# Side-chain replacements in a nanobody against a DUF190 domain-containing protein

The starting design was a 120-residue nanobody (VHH) lying against a mostly helical, glutamate-rich face of its target, a DUF190 domain-containing protein from the TACK group. All structures and binding effects described here came from computational prediction, not laboratory measurement.

Target sequence: MRTLDMWSLVIRIKRNDTFKGKRVHNMILDILKKGNISGATVWTGVSGYGKRGKSNFQIEGISVNMPLIIEVIDDLEKIESILPEIKEIIGDNGLVTVHKTGVV

Starting nanobody: QVQLVESGGGLVQAGGSLRLSCAASGSSISSYVMGWYRQAPGKQRELVAAIRRSGTTNYGDFVKGRFTISRGNAKNTVYLQMNSLSVEDTAVYYCAAWRVLESGPLELYWGQGTQVTVSS

This is the structural model for those sequences.
């Protein structure tokens, strides 16, 4: 069986994060579309913690800022082309990881 | 460990042309995606052009057709030819070099920037 060498991009932020008055996740999705990324999957985390403190779905009032994860699987060249824009928006307020993966 | 130095910026009249250069040292640019970004006052930094290791290029929507990115691997330099400039192109232009590493963080290097000012 032959796999296609691709890359996984995983972006970990919080749902209500903003950058210059705009929602970060919307800005990220727009960047991915402009870079011709074939698709993205978005999850909401149920709990987490990091440098900005604890977040937890169970603390929910209307304003709870839940963890949000965006995953892309695509060609390295497509992912590389949009990484500086993603990093600028996220800065130290989230986590961006990449790793090589095979697609069947 | 890549150091990037931009040159070629300056004042130009609308409709004019400029050629920006970005000289790299410390490593060969052939192993990096190379690119140009710009930032106007009060705006976020935005992609102008990128050239991948394969030689394929990508341009910001506002730039397509007027600007051309190229690389001279033998001179370890990347260029941006800018034609048909307008006042909206006024910004600081930054050279960038980046790549994804299998066993390490994103490598991303920025130059100090060169000012481009387009007068009407």
């Amino acid at each position: 069986m032959r796999t296609l060498d691709m890359w996984s991009l995983v972006i970990r932020i919080k749902r209500n994060d903003t950058f210059k008055g705009k929602r970060v996740h919307n800005m990220i999705l727009d960047i991915l579309k402009k870079g011709n990324i074939s698709g993205a999957t978005v999850w909401t985390g149920v709990s987490g913690y990091g440098k900005r403190g604890k977040s937890n779905f169970q603390i929910e009032g209307i304003s709870v800022n839940m963890p949000l994860i965006i995953e892309v699987i695509d060609d390295l060249e497509k992912i590389e082309s949009i990484l500086p824009e993603i990093k600028e928006i996220i800065g130290d307020n989230g986590l961006v990881t990449v790793h090589k993966t095979g697609v069947v | 460990q890549v150091q990037l130095v931009e040159s070629g910026g300056g004042l130009v009249q609308a409709g004019g042309s400029l050629r920006l250069s970005c000289a790299a040292s410390g490593s060969s640019i052939s192993s990096y995606v190379m690119g140009w970004y710009r930032q106007a006052p009060g705006k976020q930094r935005e992609l102008v052009a990128a050239i991948r290791r394969s030689g394929t290029t990508n341009y910001g929507d506002f730039v397509k057709g007027r600007f051309t990115i190229s690389r001279g691997n033998a001179k370890n330099t990347v260029y941006l030819q800018m034609n048909s400039l307008s006042v909206e192109d006024t910004a600081v232009y930054y050279c960038a070099a980046w790549r994804v590493l299998e066993s390490g963080p994103l490598e991303l290097y920025w130059g100090q920037g060169t000012q481009v000012t387009v007068s009407s």

Numbering is sequential along each chain rather than by an antibody scheme, and residues belong to the nanobody unless assigned to the target.

In CDR1, Val33 rested on target Glu80. In CDR2, Arg53 formed a salt bridge with that glutamate, while Arg52 and Ser54 hydrogen-bonded to target Glu77. In CDR3, Trp98 bonded to the backbone of target Glu80, and Val100 nestled among target Trp7, Leu76, Glu80 and Val98. Glu102 paired with target Lys100, and Leu106 and Leu108 met target Leu83 and Pro84, respectively. Framework residues Tyr37, Gln44 and Leu47 extended the interface.

Each variant was built on, and compared with, the best design so far, called the template.

## V33N

The V33N variant was predicted to gain affinity. Valine had only leaned on target Glu80, whereas asparagine hydrogen-bonded to it, suggesting that an amide suited the carboxylate better than a hydrocarbon did. Arg52 also gained a salt bridge with target Glu77. This variant became the template.

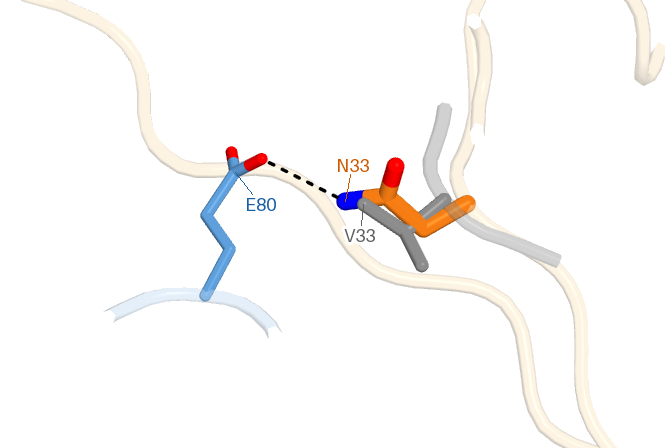
V33N beside target Glu80, with the old side chain gray, the new one orange and the target blue. The close-ups each come from a single predicted structure, whose polar contacts are dashed; a bond that most other predictions lack is treated as absent in the text.

## N33D

N33D brought a large predicted impairment. The template's hydrogen bond to target Glu80 gave way to a complex that could not be modelled reliably. Aspartate resembles asparagine in shape, but its charge probably repelled the glutamate.

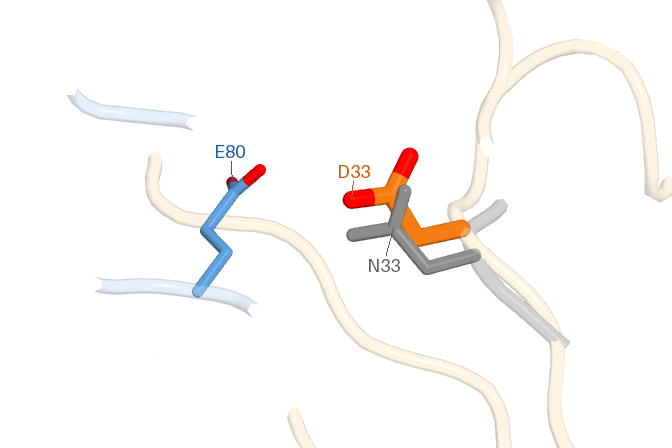
N33D beside target Glu80.

## N33K

In the modelled complex, N33K bound far less favorably than the template, again without a dependable pose. A positive charge might seem to suit target Glu80, but lysine was perhaps too long for the space asparagine had occupied. Asn33 stayed.

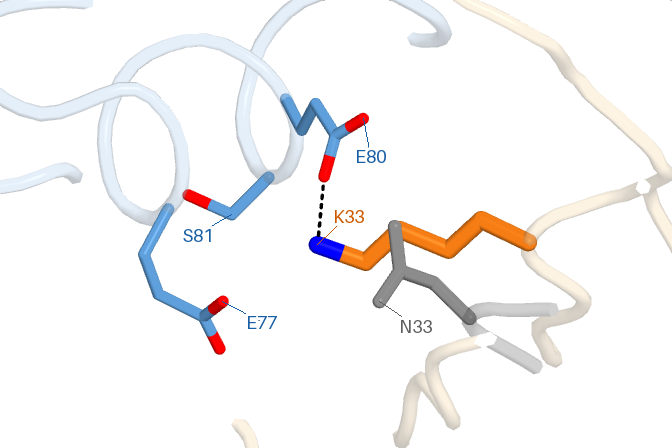
N33K with target Glu77, Glu80 and Ser81.

## P105A

P105A made the binder likely tighter, by prediction, and joined V33N in the template. Neither residue at this CDR3 position touched the target steadily, and Glu102 lost some packing while keeping its salt bridge. The contacts did not explain the gain, though removing proline's backbone constraint may have let the loop settle.

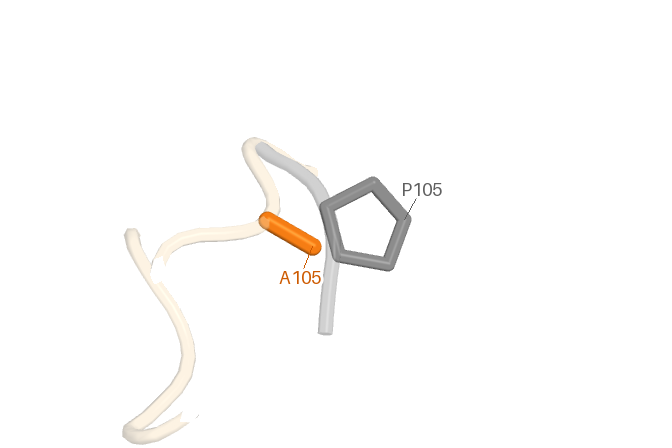
P105A, with no target residue near enough to draw.

## E102D and L106Y

Modelled with E102D and L106Y, the nanobody seemed a much weaker binder. The shorter aspartate lost the salt bridge to target Lys100. Tyrosine lay more fully against target Leu83 than leucine had, but framework contacts with target Met27 and Glu85 disappeared. Neither replacement could be blamed alone.

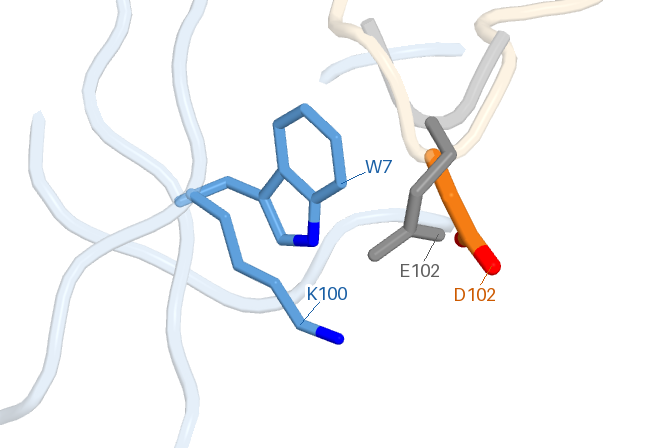
E102D with target Trp7 and Lys100.

## G104R and L108I

The variant carrying G104R and L108I was expected to lose much affinity. Arginine pressed on target Trp7 and Val98, which glycine had only grazed, while Val100 lost its contact with that tryptophan. Isoleucine kept target Pro84 but not target Lys87. New CDR3 contacts apparently failed to repay the lost ones.

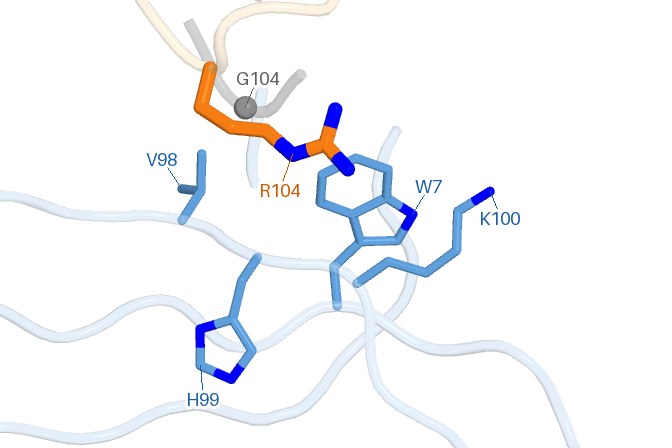
G104R with target Trp7, Val98, His99 and Lys100.

## L101N

L101N was computed to be a probable impairment. Leucine had merely brushed target Trp7, and asparagine held no stable contact. Farther away, Leu47 and Trp110 lost hydrogen bonds to target Glu85 and Glu88, so this CDR3 position may have influenced how the framework sat.

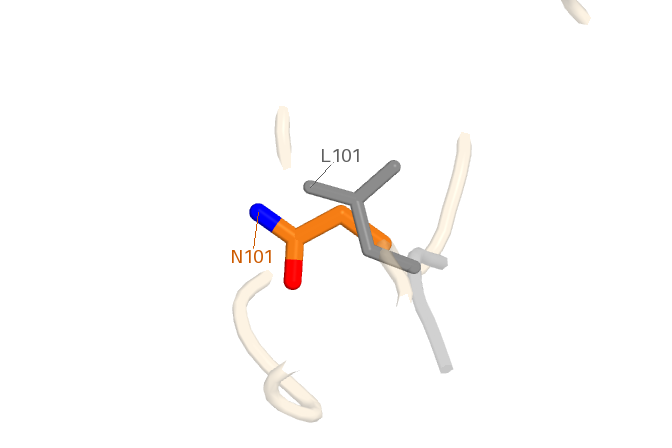
L101N, with no target residue near enough to draw.

## E102R

In the computed complex, E102R bound less favorably than the template. The salt bridge to target Lys100 vanished, and arginine only skimmed target Trp7. Reversing the charge presumably removed a useful attraction to this basic spot.

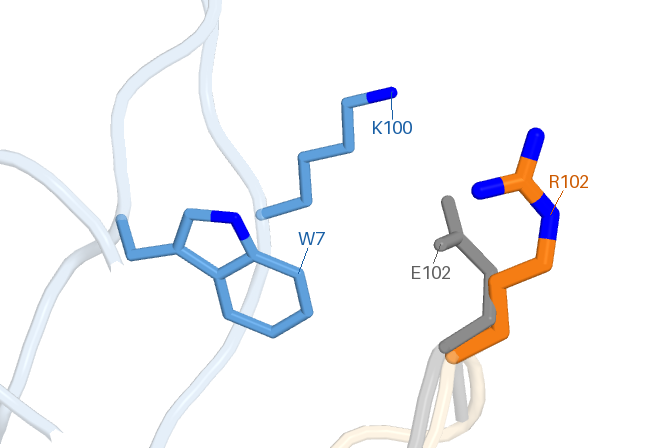
E102R with target Trp7 and Lys100.

## E102Y

E102Y left the binder likely looser in the prediction. Tyrosine lay against target Lys100 and hydrogen-bonded to it, but a neutral hydroxyl apparently could not stand in for glutamate's charge pairing. Glu102 was retained.

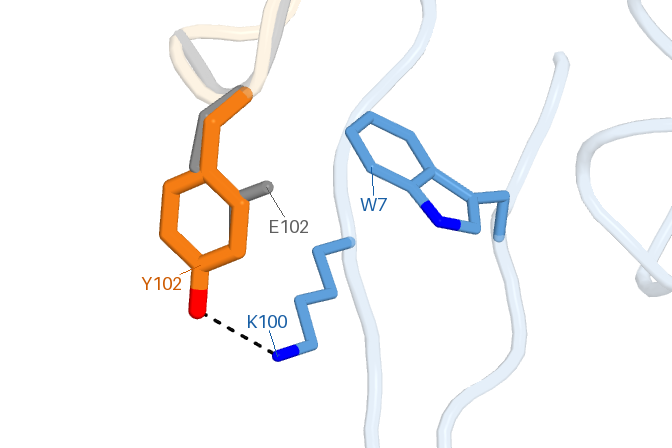
E102Y with target Trp7 and Lys100.

## S54I

The modelled S54I variant appeared to be a weaker binder. Serine's hydroxyl had bonded to target Glu77, whereas isoleucine hardly reached it. A nonpolar side chain cannot supply that hydrogen bond, which probably accounted for the decline.

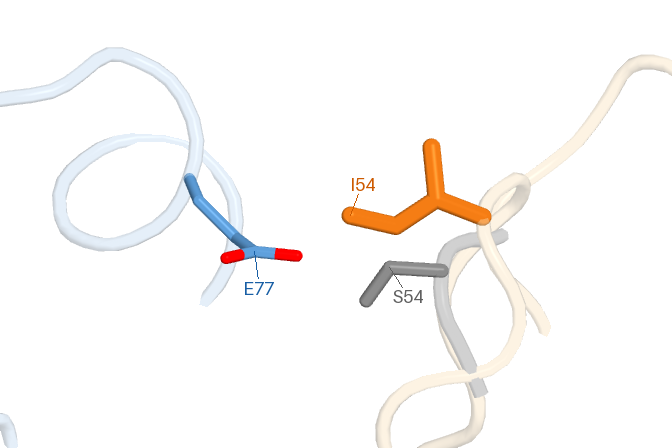
S54I beside target Glu77.

## S54G and L101G

Together, S54G and L101G were predicted to cost a great deal of affinity. Gly54 gave up the bond to target Glu77. Gly101 remained marginally in touch with target Trp7, but the framework hydrogen bonds lost with L101N disappeared again. Either replacement, or both, could have been responsible.

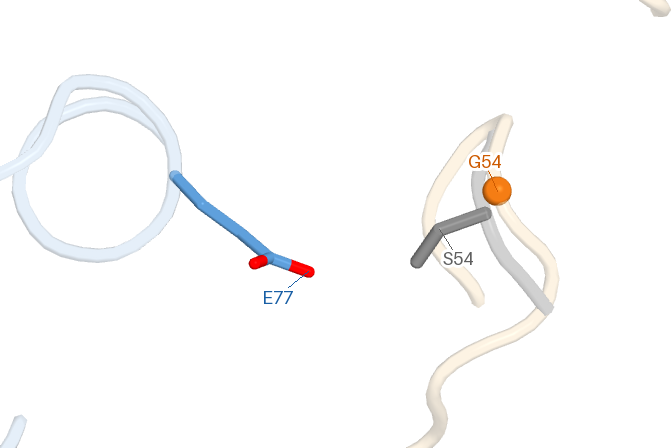
S54G beside target Glu77.

## L108R

For L108R, the prediction was a severe impairment. Arginine formed a salt bridge with target Glu88 but abandoned leucine's packing on target Pro84 and Lys87, and framework contacts rearranged. Nonpolar cover over the proline ring and lysine chain seemed worth more than a new ion pair.

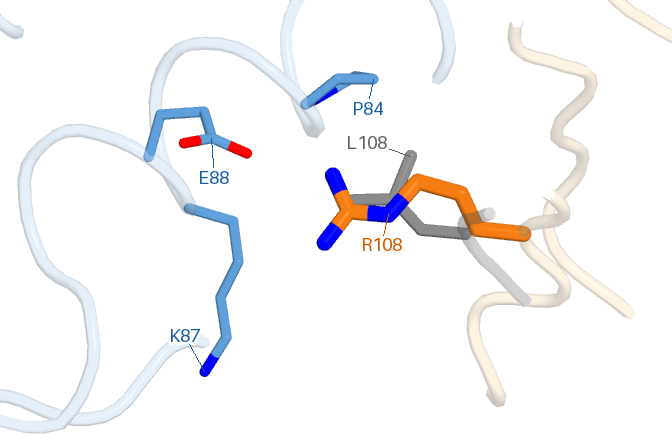
L108R with target Pro84, Lys87 and Glu88.

## T56I

In the model, T56I bound less favorably than the template. This CDR2 threonine had made no lasting contact, and isoleucine only grazed target Glu77. Arg52 lost its bond to that residue's backbone and Trp110 let go of target Glu88, suggesting an indirect cost.

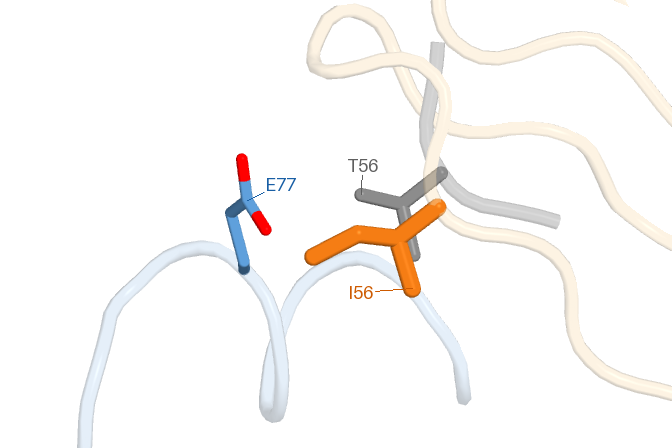
T56I beside target Glu77.

## V100Y

V100Y was computed to make the binder far looser. Valine had fitted against target Trp7, Leu76 and Glu80, but with tyrosine no trustworthy arrangement emerged. The aromatic ring was probably too large for the site.

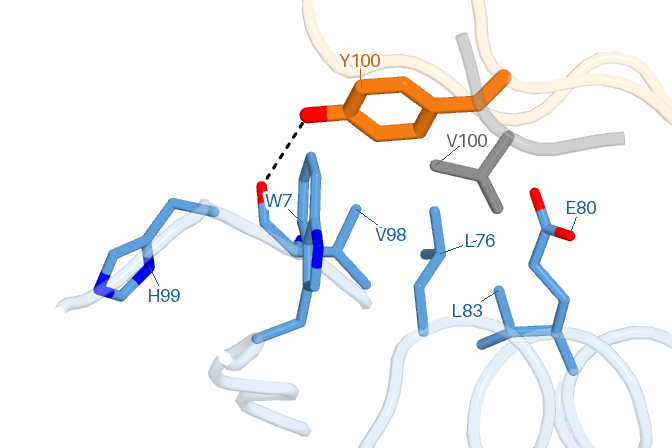
V100Y among target Trp7, Leu76, Glu80, Leu83, Val98 and His99.

## G104M and L108Q

With G104M and L108Q, the modelled nanobody seemed much weaker and could not be placed with confidence. Methionine added bulk near target Trp7 and Val98, while glutamine put a polar group where leucine had covered target Pro84 and Lys87. Their effects could not be separated.

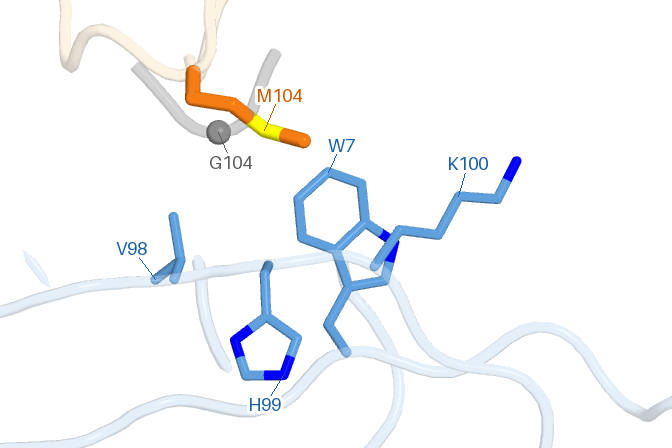
G104M with target Trp7, Val98, His99 and Lys100.

## S31L

The S31L variant was expected to keep roughly the template's affinity. Neither side chain at this CDR1 position engaged the target consistently, and Arg52 lost its bond to the backbone of target Glu77 without evident penalty. The replacement was not carried forward.

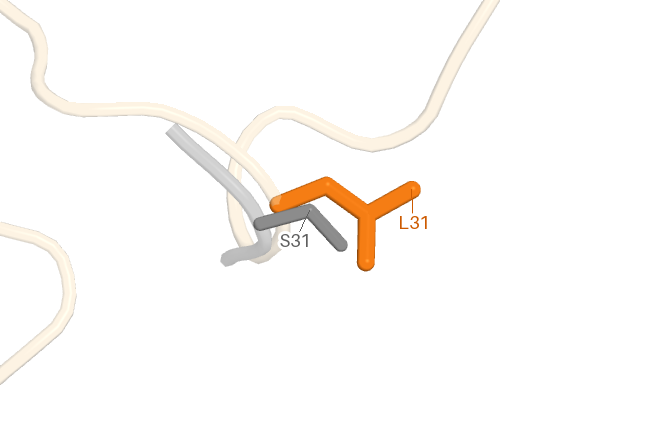
S31L, with no target residue near enough to draw.

## N33A and L108Q

N33A with L108Q was a probable impairment in the calculations. Alanine touched target Glu80 without asparagine's hydrogen bond, and glutamine made only faint contact with target Pro84 and Lys87. Both losses plausibly mattered, and the template stayed unchanged.

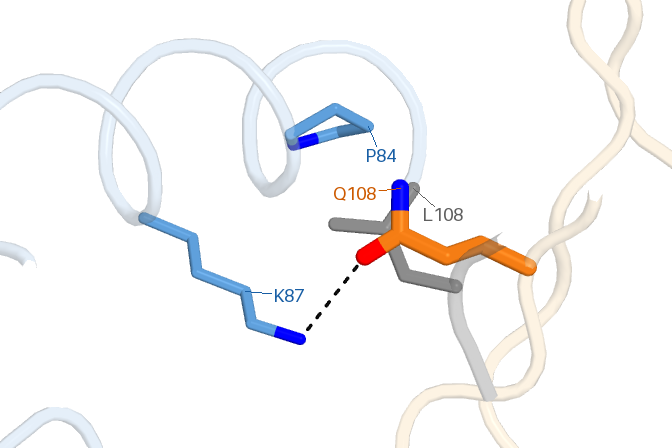
L108Q with target Pro84 and Lys87.

## V100I

In the predicted complex, V100I bound less favorably than the template. Isoleucine kept valine's contacts and added target Leu83 and Val98, so contacts alone did not explain the result. Taken with V100Y, it suggested a site where even one extra carbon caused crowding.

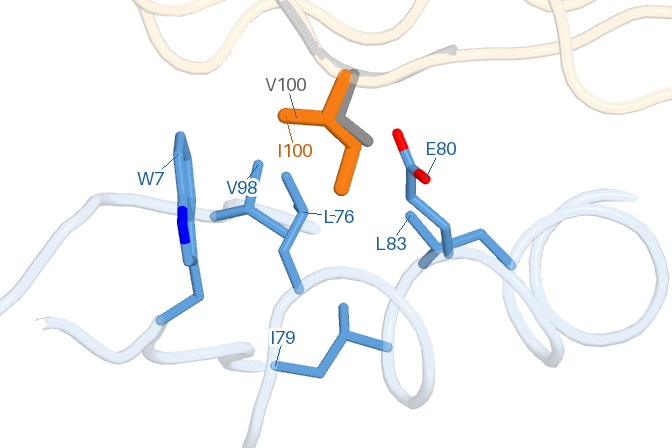
V100I among target Trp7, Leu76, Ile79, Glu80, Leu83 and Val98.

## R52M and L101Y

R52M with L101Y gave a binder predicted to be tighter than the template. Methionine gave up arginine's bond to the backbone of target Glu77, but kept its packing on target Glu77 and Ser81 and extended it to target Glu80. Thr56 gained a hydrogen bond to target Glu77, while Tyr101, like leucine, only brushed target Trp7. CDR2 may have seated better, although neither replacement was tested alone. Both were kept.

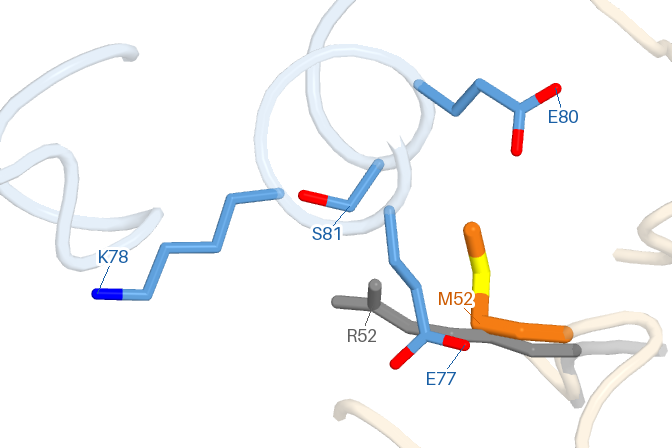
R52M with target Glu77, Lys78, Glu80 and Ser81.

## The final design and the target's preferences

The best design carried V33N, R52M, L101Y and P105A. It was predicted to bind far better than the start, through a confidently modelled interface.

Final nanobody: QVQLVESGGGLVQAGGSLRLSCAASGSSISSYNMGWYRQAPGKQRELVAAIMRSGTTNYGDFVKGRFTISRGNAKNTVYLQMNSLSVEDTAVYYCAAWRVYESGALELYWGQGTQVTVSS

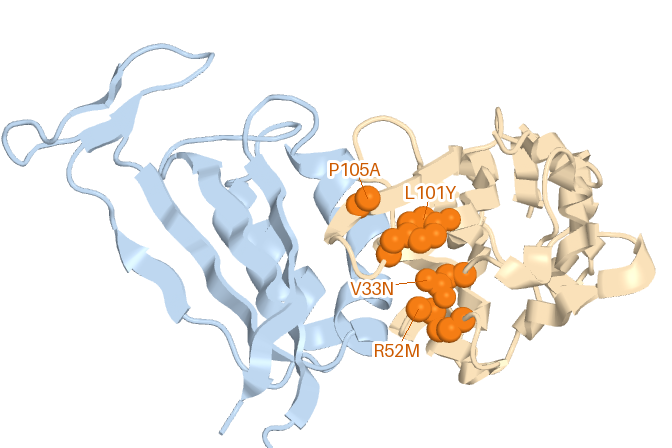
The final complex, with the target pale blue, the nanobody pale orange and the side chains changed from the start as orange spheres.

Around target Glu77 and Glu80, the predictions favored small, neutral hydrogen-bond donors at Asn33, Ser54 and Thr56, alongside the Arg53 salt bridge. Along the same helix, they favored Tyr37, Trp98, Leu108 and Trp110 covering target Pro84, with Arg45 and Trp110 engaging target Glu88. In CDR3, position 100 was best served by compact valine, and position 102 by a glutamate long enough to pair with target Lys100. Ala105 and the Met52 and Tyr101 pair were also preferred, for less certain reasons.

The predictions disfavored either charge at position 33, extra bulk at 100, polar replacements at 108, and loss of the hydroxyl at 54 or 56 or of the salt bridge at 102. Larger residues at 104 appeared only in unfavorable pairs, leaving glycine the cautious choice. Overall, they rewarded side chains that fitted the available space and preserved neighboring interactions over those that simply touched more of the target.